# Reshaping a minibinder against a histidine kinase

A protein surface that mixes oily and charged side chains poses a chemical problem: a binder must cover the nonpolar groups without stranding the polar ones away from water. The target here, a Bacteroidota histidine kinase or possibly one domain of it, offers such a surface, with helical phenylalanines and isoleucines near glutamates and loop backbone.

Target sequence: MKCSILIVEDNFIIQMFLEEILLGCGEHTVKTANNAAKALQVLEDFKPHVILMDIGIGPGLDGIEVAEIIKEKYNIPIVFLTGNSDQATIVRAHKADPIHFIFKPIDECKLLTEFAVIEEKLVELSFM

Starting 64-residue binder: MREMIFQRVRRRMEREGWAPEAVALFLEERPRHPHLSNIAEGDYAARELIRRGLPTKPLAELNQ

Computed backbone of the complex, before any changes:
Amino acid sequence: MKCSILIVEDNFIIQMFLEEILLGCGEHTVKTANNAAKALQVLEDFKPHVILMDIGIGPGLDGIEVAEIIKEKYNIPIVFLTGNSDQATIVRAHKADPIHFIFKPIDECKLLTEFAVIEEKLVELSFM
Amino acid sequence: MREMIFQRVRRRMEREGWAPEAVALFLEERPRHPHLSNIAEGDYAARELIRRGLPTKPLAELNQ
């Protein structure tokens, strides 16, 4: 499946790892953003099929808050990347109605496995 | 030969104008932590760059 993907992650090295892994597994188009303002700027011209959102971005708004802002303006599925956060954080993340979570640690094998599941969910949504 | 994700990231850092010292640190640290996931590797590299007073982003981003 060919996907357009926006990655929101404030660590430039992690951005590059995620992007290179996804570009290596298919004919995907990947864009990145390191904060809320950049993410919203990218979304003005780019309509991704899915957003991979690291919860732990900062300073300022975290990834859950950014996802909530995005969902008010755009109908784009959200996937959260998260460590084993406390229960309150997970409950907050669910309120943004993501389609999937990917829990750290994340290496190439795990990302590819999880993204195959995400692709199936995106196909199901496009029939709706 | 299949290309490793690490080598793709390293070449991208060079192509995008990261400080040579930051690229060198990235190359030096990887063999010391072969068990880290890619995200943990990225987290560790960024922390080590900060600890050594090196840029955590391309030089063009610093000279705005």

Every structure and verdict below comes from prediction, with no affinity measured. Each round alters the incumbent, the best design so far, and is compared with it. Substitutions are always in the binder, and target residues are identified as such.

## Round 1: Arg12→Leu

Arg12, in the binder's first helix, lies against target Met16 and forms salt bridges with target Glu19 and Glu20. Replacing it with leucine is computed to be unfavorable. The variant cannot be placed reliably on the target, but the chemistry suggests a cause: leucine offers a nonpolar surface and no charge to pair with the glutamates.

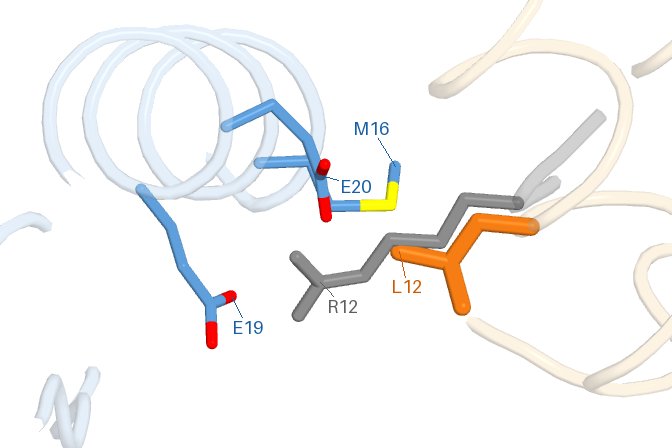
Arg12→Leu near target Met16, Glu19 and Glu20, with the old side chain gray, the new one orange and target residues blue. Here and below, any dashes link polar atoms that lie close in one sampled model; the description keeps to bonds found in a majority of the models.

## Round 2: Gly42→Ser

In the third helix, the backbone of Gly42 hydrogen-bonds to target Asn11. The serine variant scores far below the incumbent, and its binding position is uncertain. The helix probably approaches so closely here that even a small side chain crowds the target.

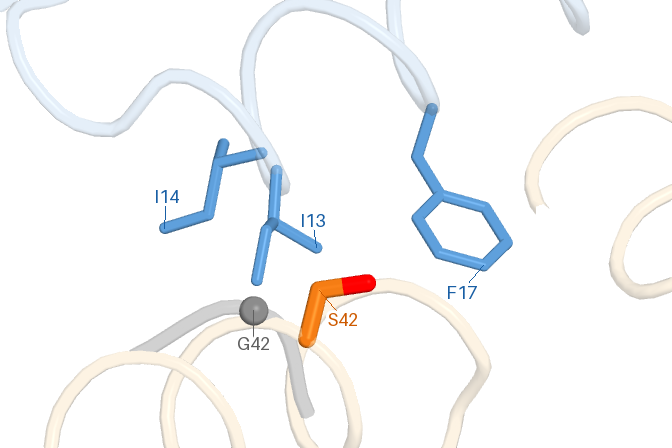
Gly42→Ser with target Ile13, Ile14 and Phe17.

## Round 3: Glu41→Asp and Thr56→Ile

Glu41, in the third helix, rests on target Phe17, while the loop residue Thr56 grazes target Phe12. Together the substitutions are predicted to be harmful, and no dependable complex emerges. Aspartate is shorter and suits helices less well than glutamate, but the branched isoleucine could equally be responsible.

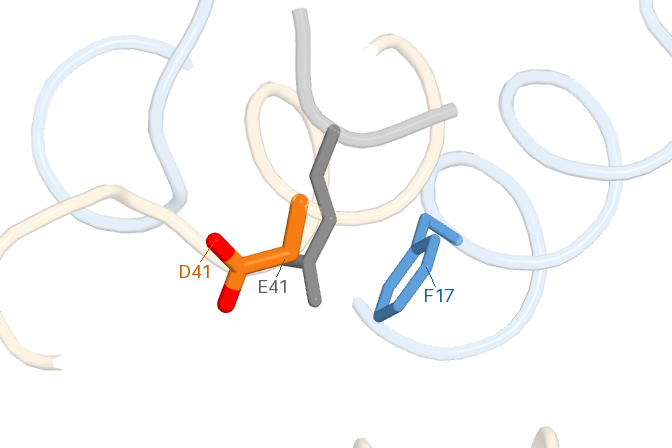
Glu41→Asp with target Phe17.

## Round 4: Ser37→Trp

Ser37, in the loop before the third helix, lies along target Pro105, Ile106 and Asp107. With tryptophan here, the design scores below the incumbent. The ring finds no consistent partner, and neighboring Asn38 loses its contacts with target Phe17 and Ile21 and its hydrogen bond to the backbone of target Glu108. The added bulk seems to dislodge this stretch.

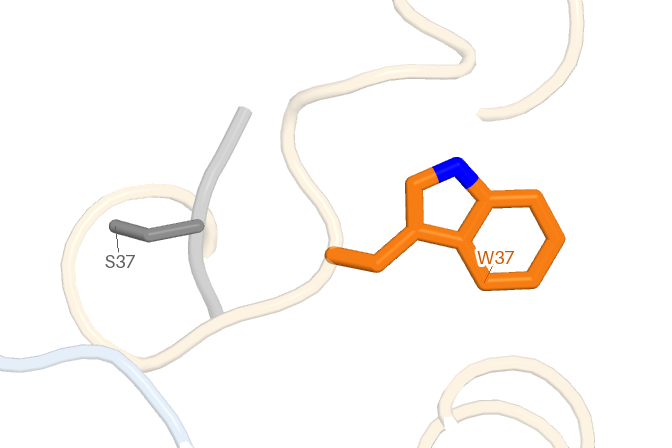
Ser37→Trp, with the old binder laid onto the new pose and no target residue close enough to draw.

## Round 5: Glu14→Lys and Trp18→Phe

Glu14, in the first helix, has no regular target partner, whereas the loop residue Trp18 covers target Phe12, Ile13 and Met16. The pair is computed to be unfavorable and leaves the docking unresolved. A smaller ring may cover that nonpolar patch less fully, although the charge reversal at position 14 cannot be excluded as the cause.

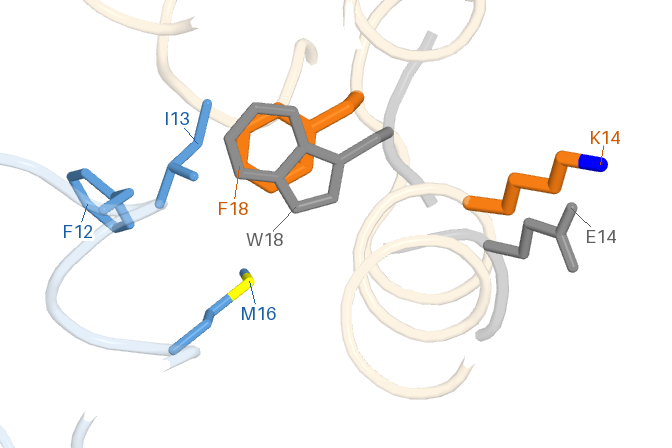
Trp18→Phe and Glu14→Lys with target Phe12, Ile13 and Met16.

## Round 6: Met13→Gln and Lys57→Ser

Met13, in the first helix, meets target Met16, and Lys57, in a loop, leans on target Phe12. This variant is predicted to be very harmful to binding, with no trustworthy placement. Glutamine is more polar than methionine and serine lacks lysine's long hydrocarbon stem, so either could give up nonpolar contact.

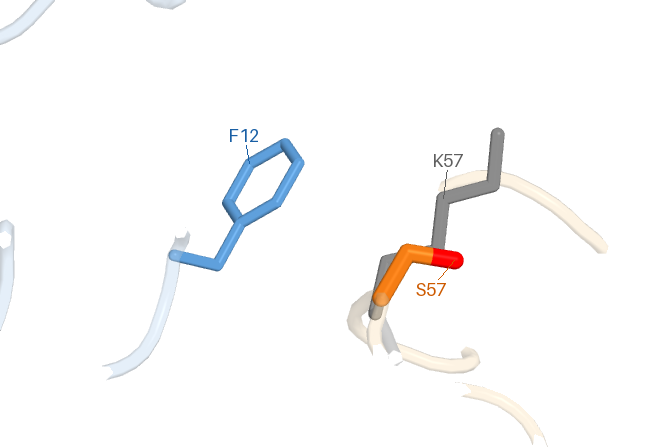
Lys57→Ser near target Phe12, with the variant laid onto the earlier design's pose.

## Round 7: Ala46→Asn

Ala46, in the third helix, only brushes target Asn11 and Ile13. Asparagine scores above it, and this variant becomes the incumbent. The new side chain settles against target Asn11. Longer reach toward a polar neighbor plausibly explains the gain, though no hydrogen bond from it is evident.

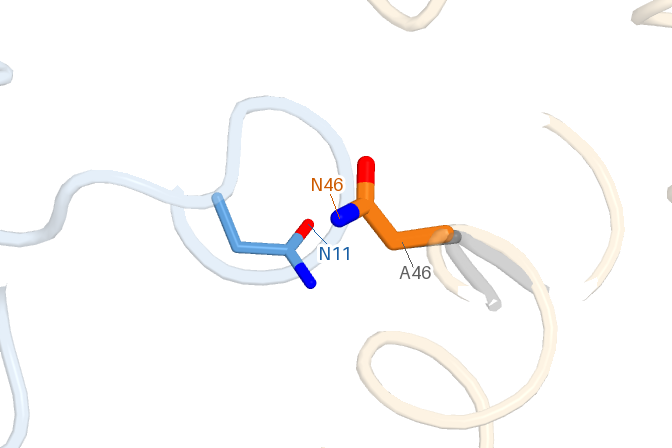
Ala46→Asn with target Asn11.

## Round 8: Glu28→Tyr

Glu28 sits in the second helix without lasting target contact. The substitution is computed to be unfavorable, so glutamate stays. Tyrosine does not engage the target either, and the contacts leave the decline unexplained.

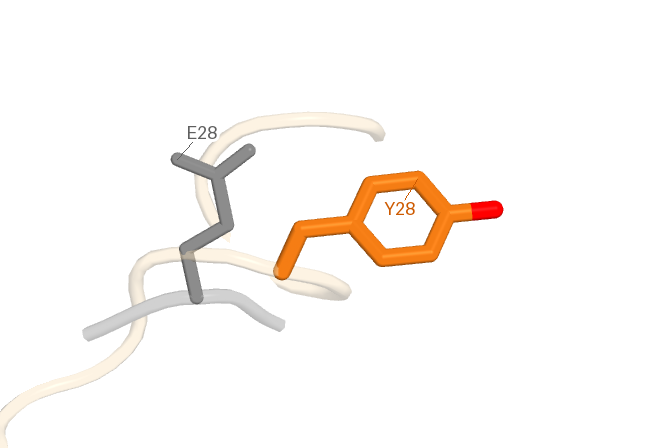
Glu28→Tyr, with no target residue near enough to draw.

## Round 9: Ser37→Gly and Thr56→Ser

In the incumbent, Ser37 touches target Asp107 and Thr56 skims target Phe12. Shrinking both loop residues gives a design that scores below it. Gly37 scarcely reaches Asp107, and Ser56 remains marginal at Phe12. Binder Asp43 gains contact with target Ile14, but Gly42 loses its hydrogen bond to target Asn11. Glycine may loosen the approach to the third helix, though its effect is not isolated.

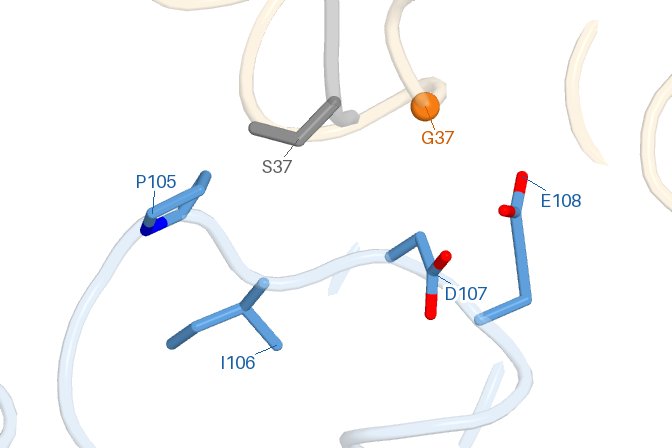
Ser37→Gly with target Pro105, Ile106, Asp107 and Glu108.

## Round 10: Ala40→Glu and Leu59→Lys

Neither Ala40, in the third helix, nor Leu59, in a loop, holds a contact with the target. The combination is predicted to be helpful, and both substitutions are kept. Glu40 reaches target Pro105, while Lys59 stays unengaged. Binder Met1 also picks up target Leu112, as Arg8 stops lying against target Glu20. Glutamate's stem may extend the interface, and lysine may suit solvent better than leucine, but their shares cannot be separated.

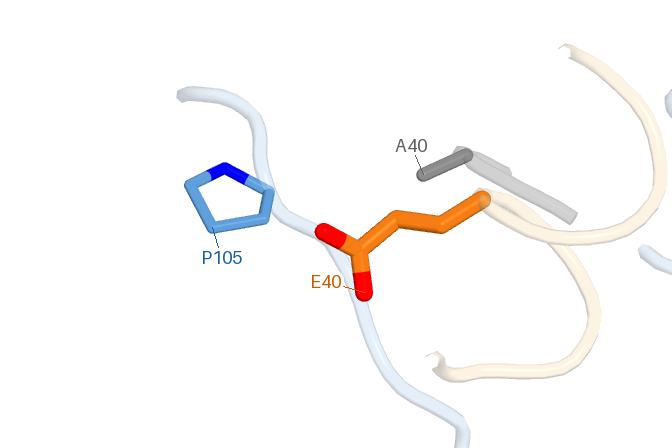
Ala40→Glu with target Pro105.

## Round 11: Ala45→Val

Ala45, in the third helix, makes only glancing contact with target Ile13. Valine is computed to be favorable and joins the incumbent. It sits against Ile13, its extra methyl groups probably filling a nonpolar gap. Elsewhere, binder Arg8 and Arg12 gain contact with target Glu20, while Val9 leaves that glutamate and Phe26 leaves Ile13.

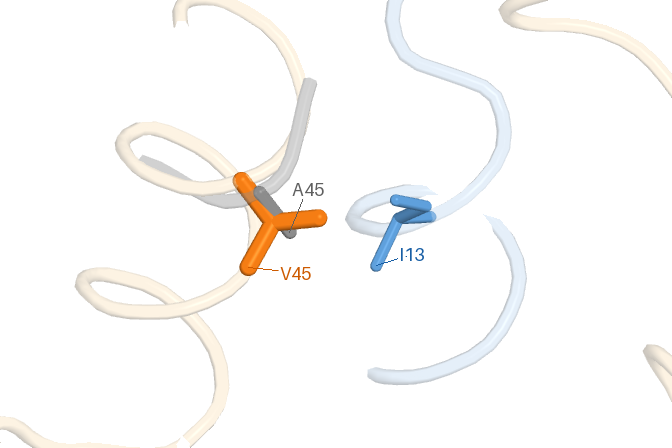
Ala45→Val with target Ile13.

## Round 12: Ala60→Ser

The loop residue Ala60 has no persistent partner on the target. Serine is predicted to be harmless, scoring about level with the incumbent, and is not adopted. It also stays clear of the target, which likely explains the tolerance. Binder Val9 regains contact with target Glu20 without evident benefit.

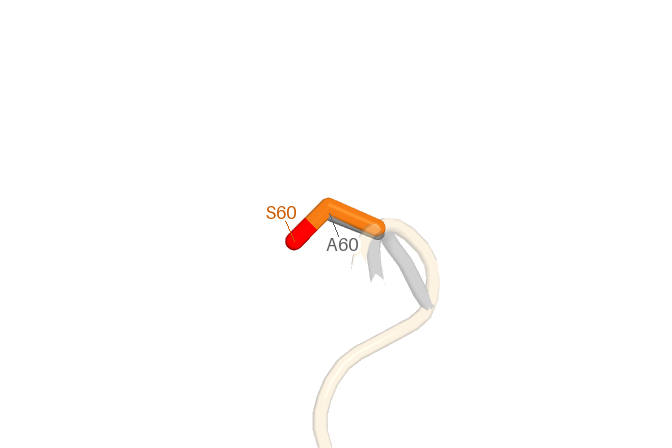
Ala60→Ser, with no target residue within drawing range.

## Round 13: Val9→Ile

Val9, in the first helix, nestles against target Met16 and Phe17. The isoleucine variant scores far below the incumbent. Ile9 keeps both contacts and adds target Glu20. Other contacts shift in both directions: binder Arg8 gains a salt bridge to Glu20, for example, but Met1 leaves target Leu112 and Asn38 loses a hydrogen bond to target Glu108. The extra carbon may overfill a snug site and nudge the binder out of position.

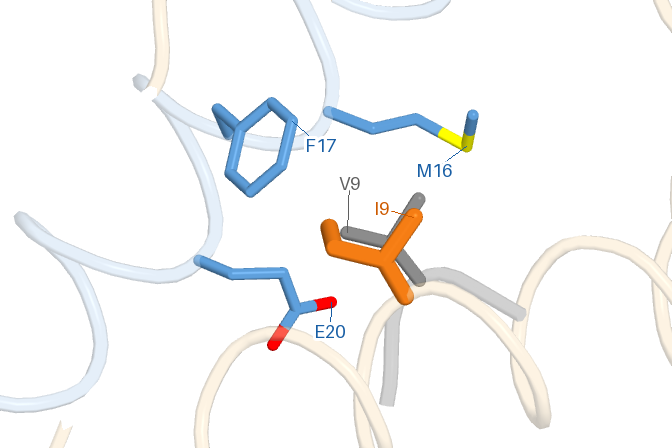
Val9→Ile with target Met16, Phe17 and Glu20.

## Round 14: Leu49→Ile

Leu49, in the third helix, lightly touches target Ile13. Its isomer is computed to be strongly unfavorable and is discarded. Ile49 makes the same faint contact, so the interface offers no explanation. Branching closer to the backbone might disturb the binder's own packing.

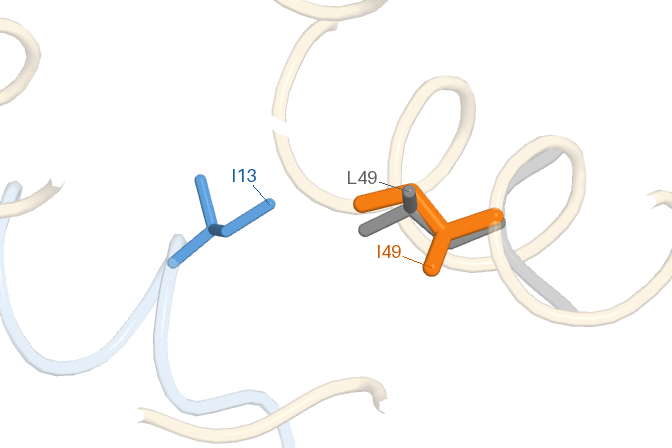
Leu49→Ile with target Ile13.

## Round 15: Glu28→Tyr and Ala60→Ser

Glu28 in the second helix and Ala60 in its loop both still lack stable target contacts. Substituting them together is predicted to be markedly harmful. Neither new residue engages the target. Binder Ser37 and Asn38 gain contacts around target Ile106, but Asn38 loses its hold on target Glu108 and Met1 leaves target Leu112. Since Ser60 alone is tolerated, suspicion falls on Tyr28 or the combination, acting indirectly.

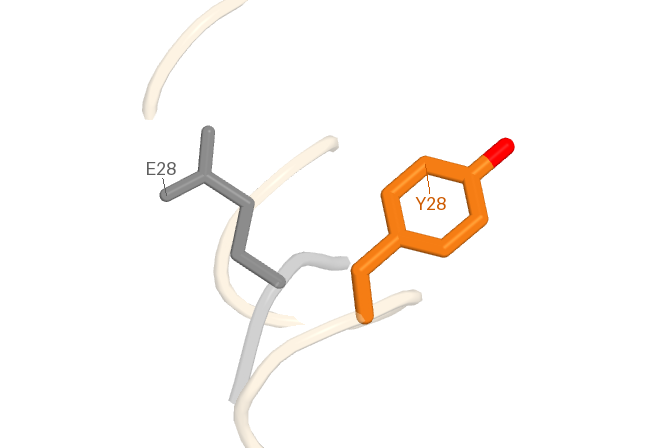
Glu28→Tyr, again with no target residue close enough to show.

## Round 16: Glu16→Gly and Glu41→Tyr

The binder's Glu16, in a loop, just grazes target Met16, and Glu41, in the third helix, no longer keeps a target contact. The variant scores above the incumbent, and both substitutions are retained. Neither new residue contacts the target steadily. Binder Phe26 returns to target Ile13, while Arg12 no longer lies against target Glu20. Removing negative charge near an acidic target could help, but the contacts neither establish this nor single out one substitution.

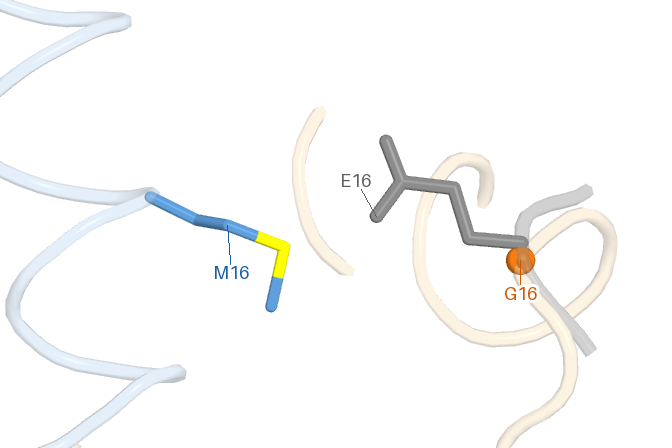
Glu16→Gly with target Met16.

## The resulting design

The best design carries Glu16→Gly, Ala40→Glu, Glu41→Tyr, Ala45→Val, Ala46→Asn and Leu59→Lys. It scores far above the starting binder, and its interface is predicted with confidence.

Final sequence: MREMIFQRVRRRMERGGWAPEAVALFLEERPRHPHLSNIEYGDYVNRELIRRGLPTKPKAELNQ

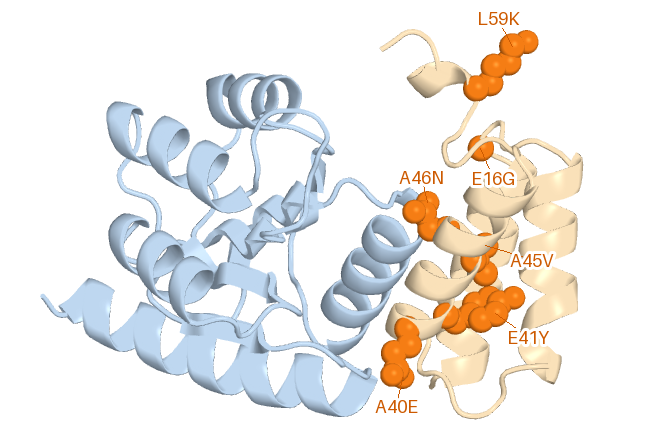
The whole final complex, with the target pale blue, the binder pale orange and side chains that differ from the start as orange spheres.

## What this target wants from a binder

The predictions favor closely fitted nonpolar cover for target Phe12, Ile13, Met16, Phe17, Leu18 and Ile21. Binder Ile5, Val9, Met13, Trp18, Phe26, Ile39 and Val45 supply most of it, with Lys57, Pro58 and Glu61 gathered around Phe12. Size matters: valine is preferred to alanine at position 45 and to isoleucine at position 9.

At the polar margins, the models pair binder Arg8 with target Glu20, and Arg12 with target Glu19 and Glu20. Binder Ser37 and Asn38 hydrogen-bond to the target's Ile106 backbone and Glu108, respectively, while Glu40 rests on target Pro105. Target Asn11 is best served by glycine at binder position 42 and asparagine at 46.

The predictions argue against removing the charge at position 12, enlarging position 9 or 42, and placing a bulky ring at 37. Shrinking Trp18 or Lys57 and making Met13 polar are also suspect, though each is tested only in a pair. Tyrosine at 28 and isoleucine at 49 are disfavored despite little or no target contact, so even peripheral positions deserve care.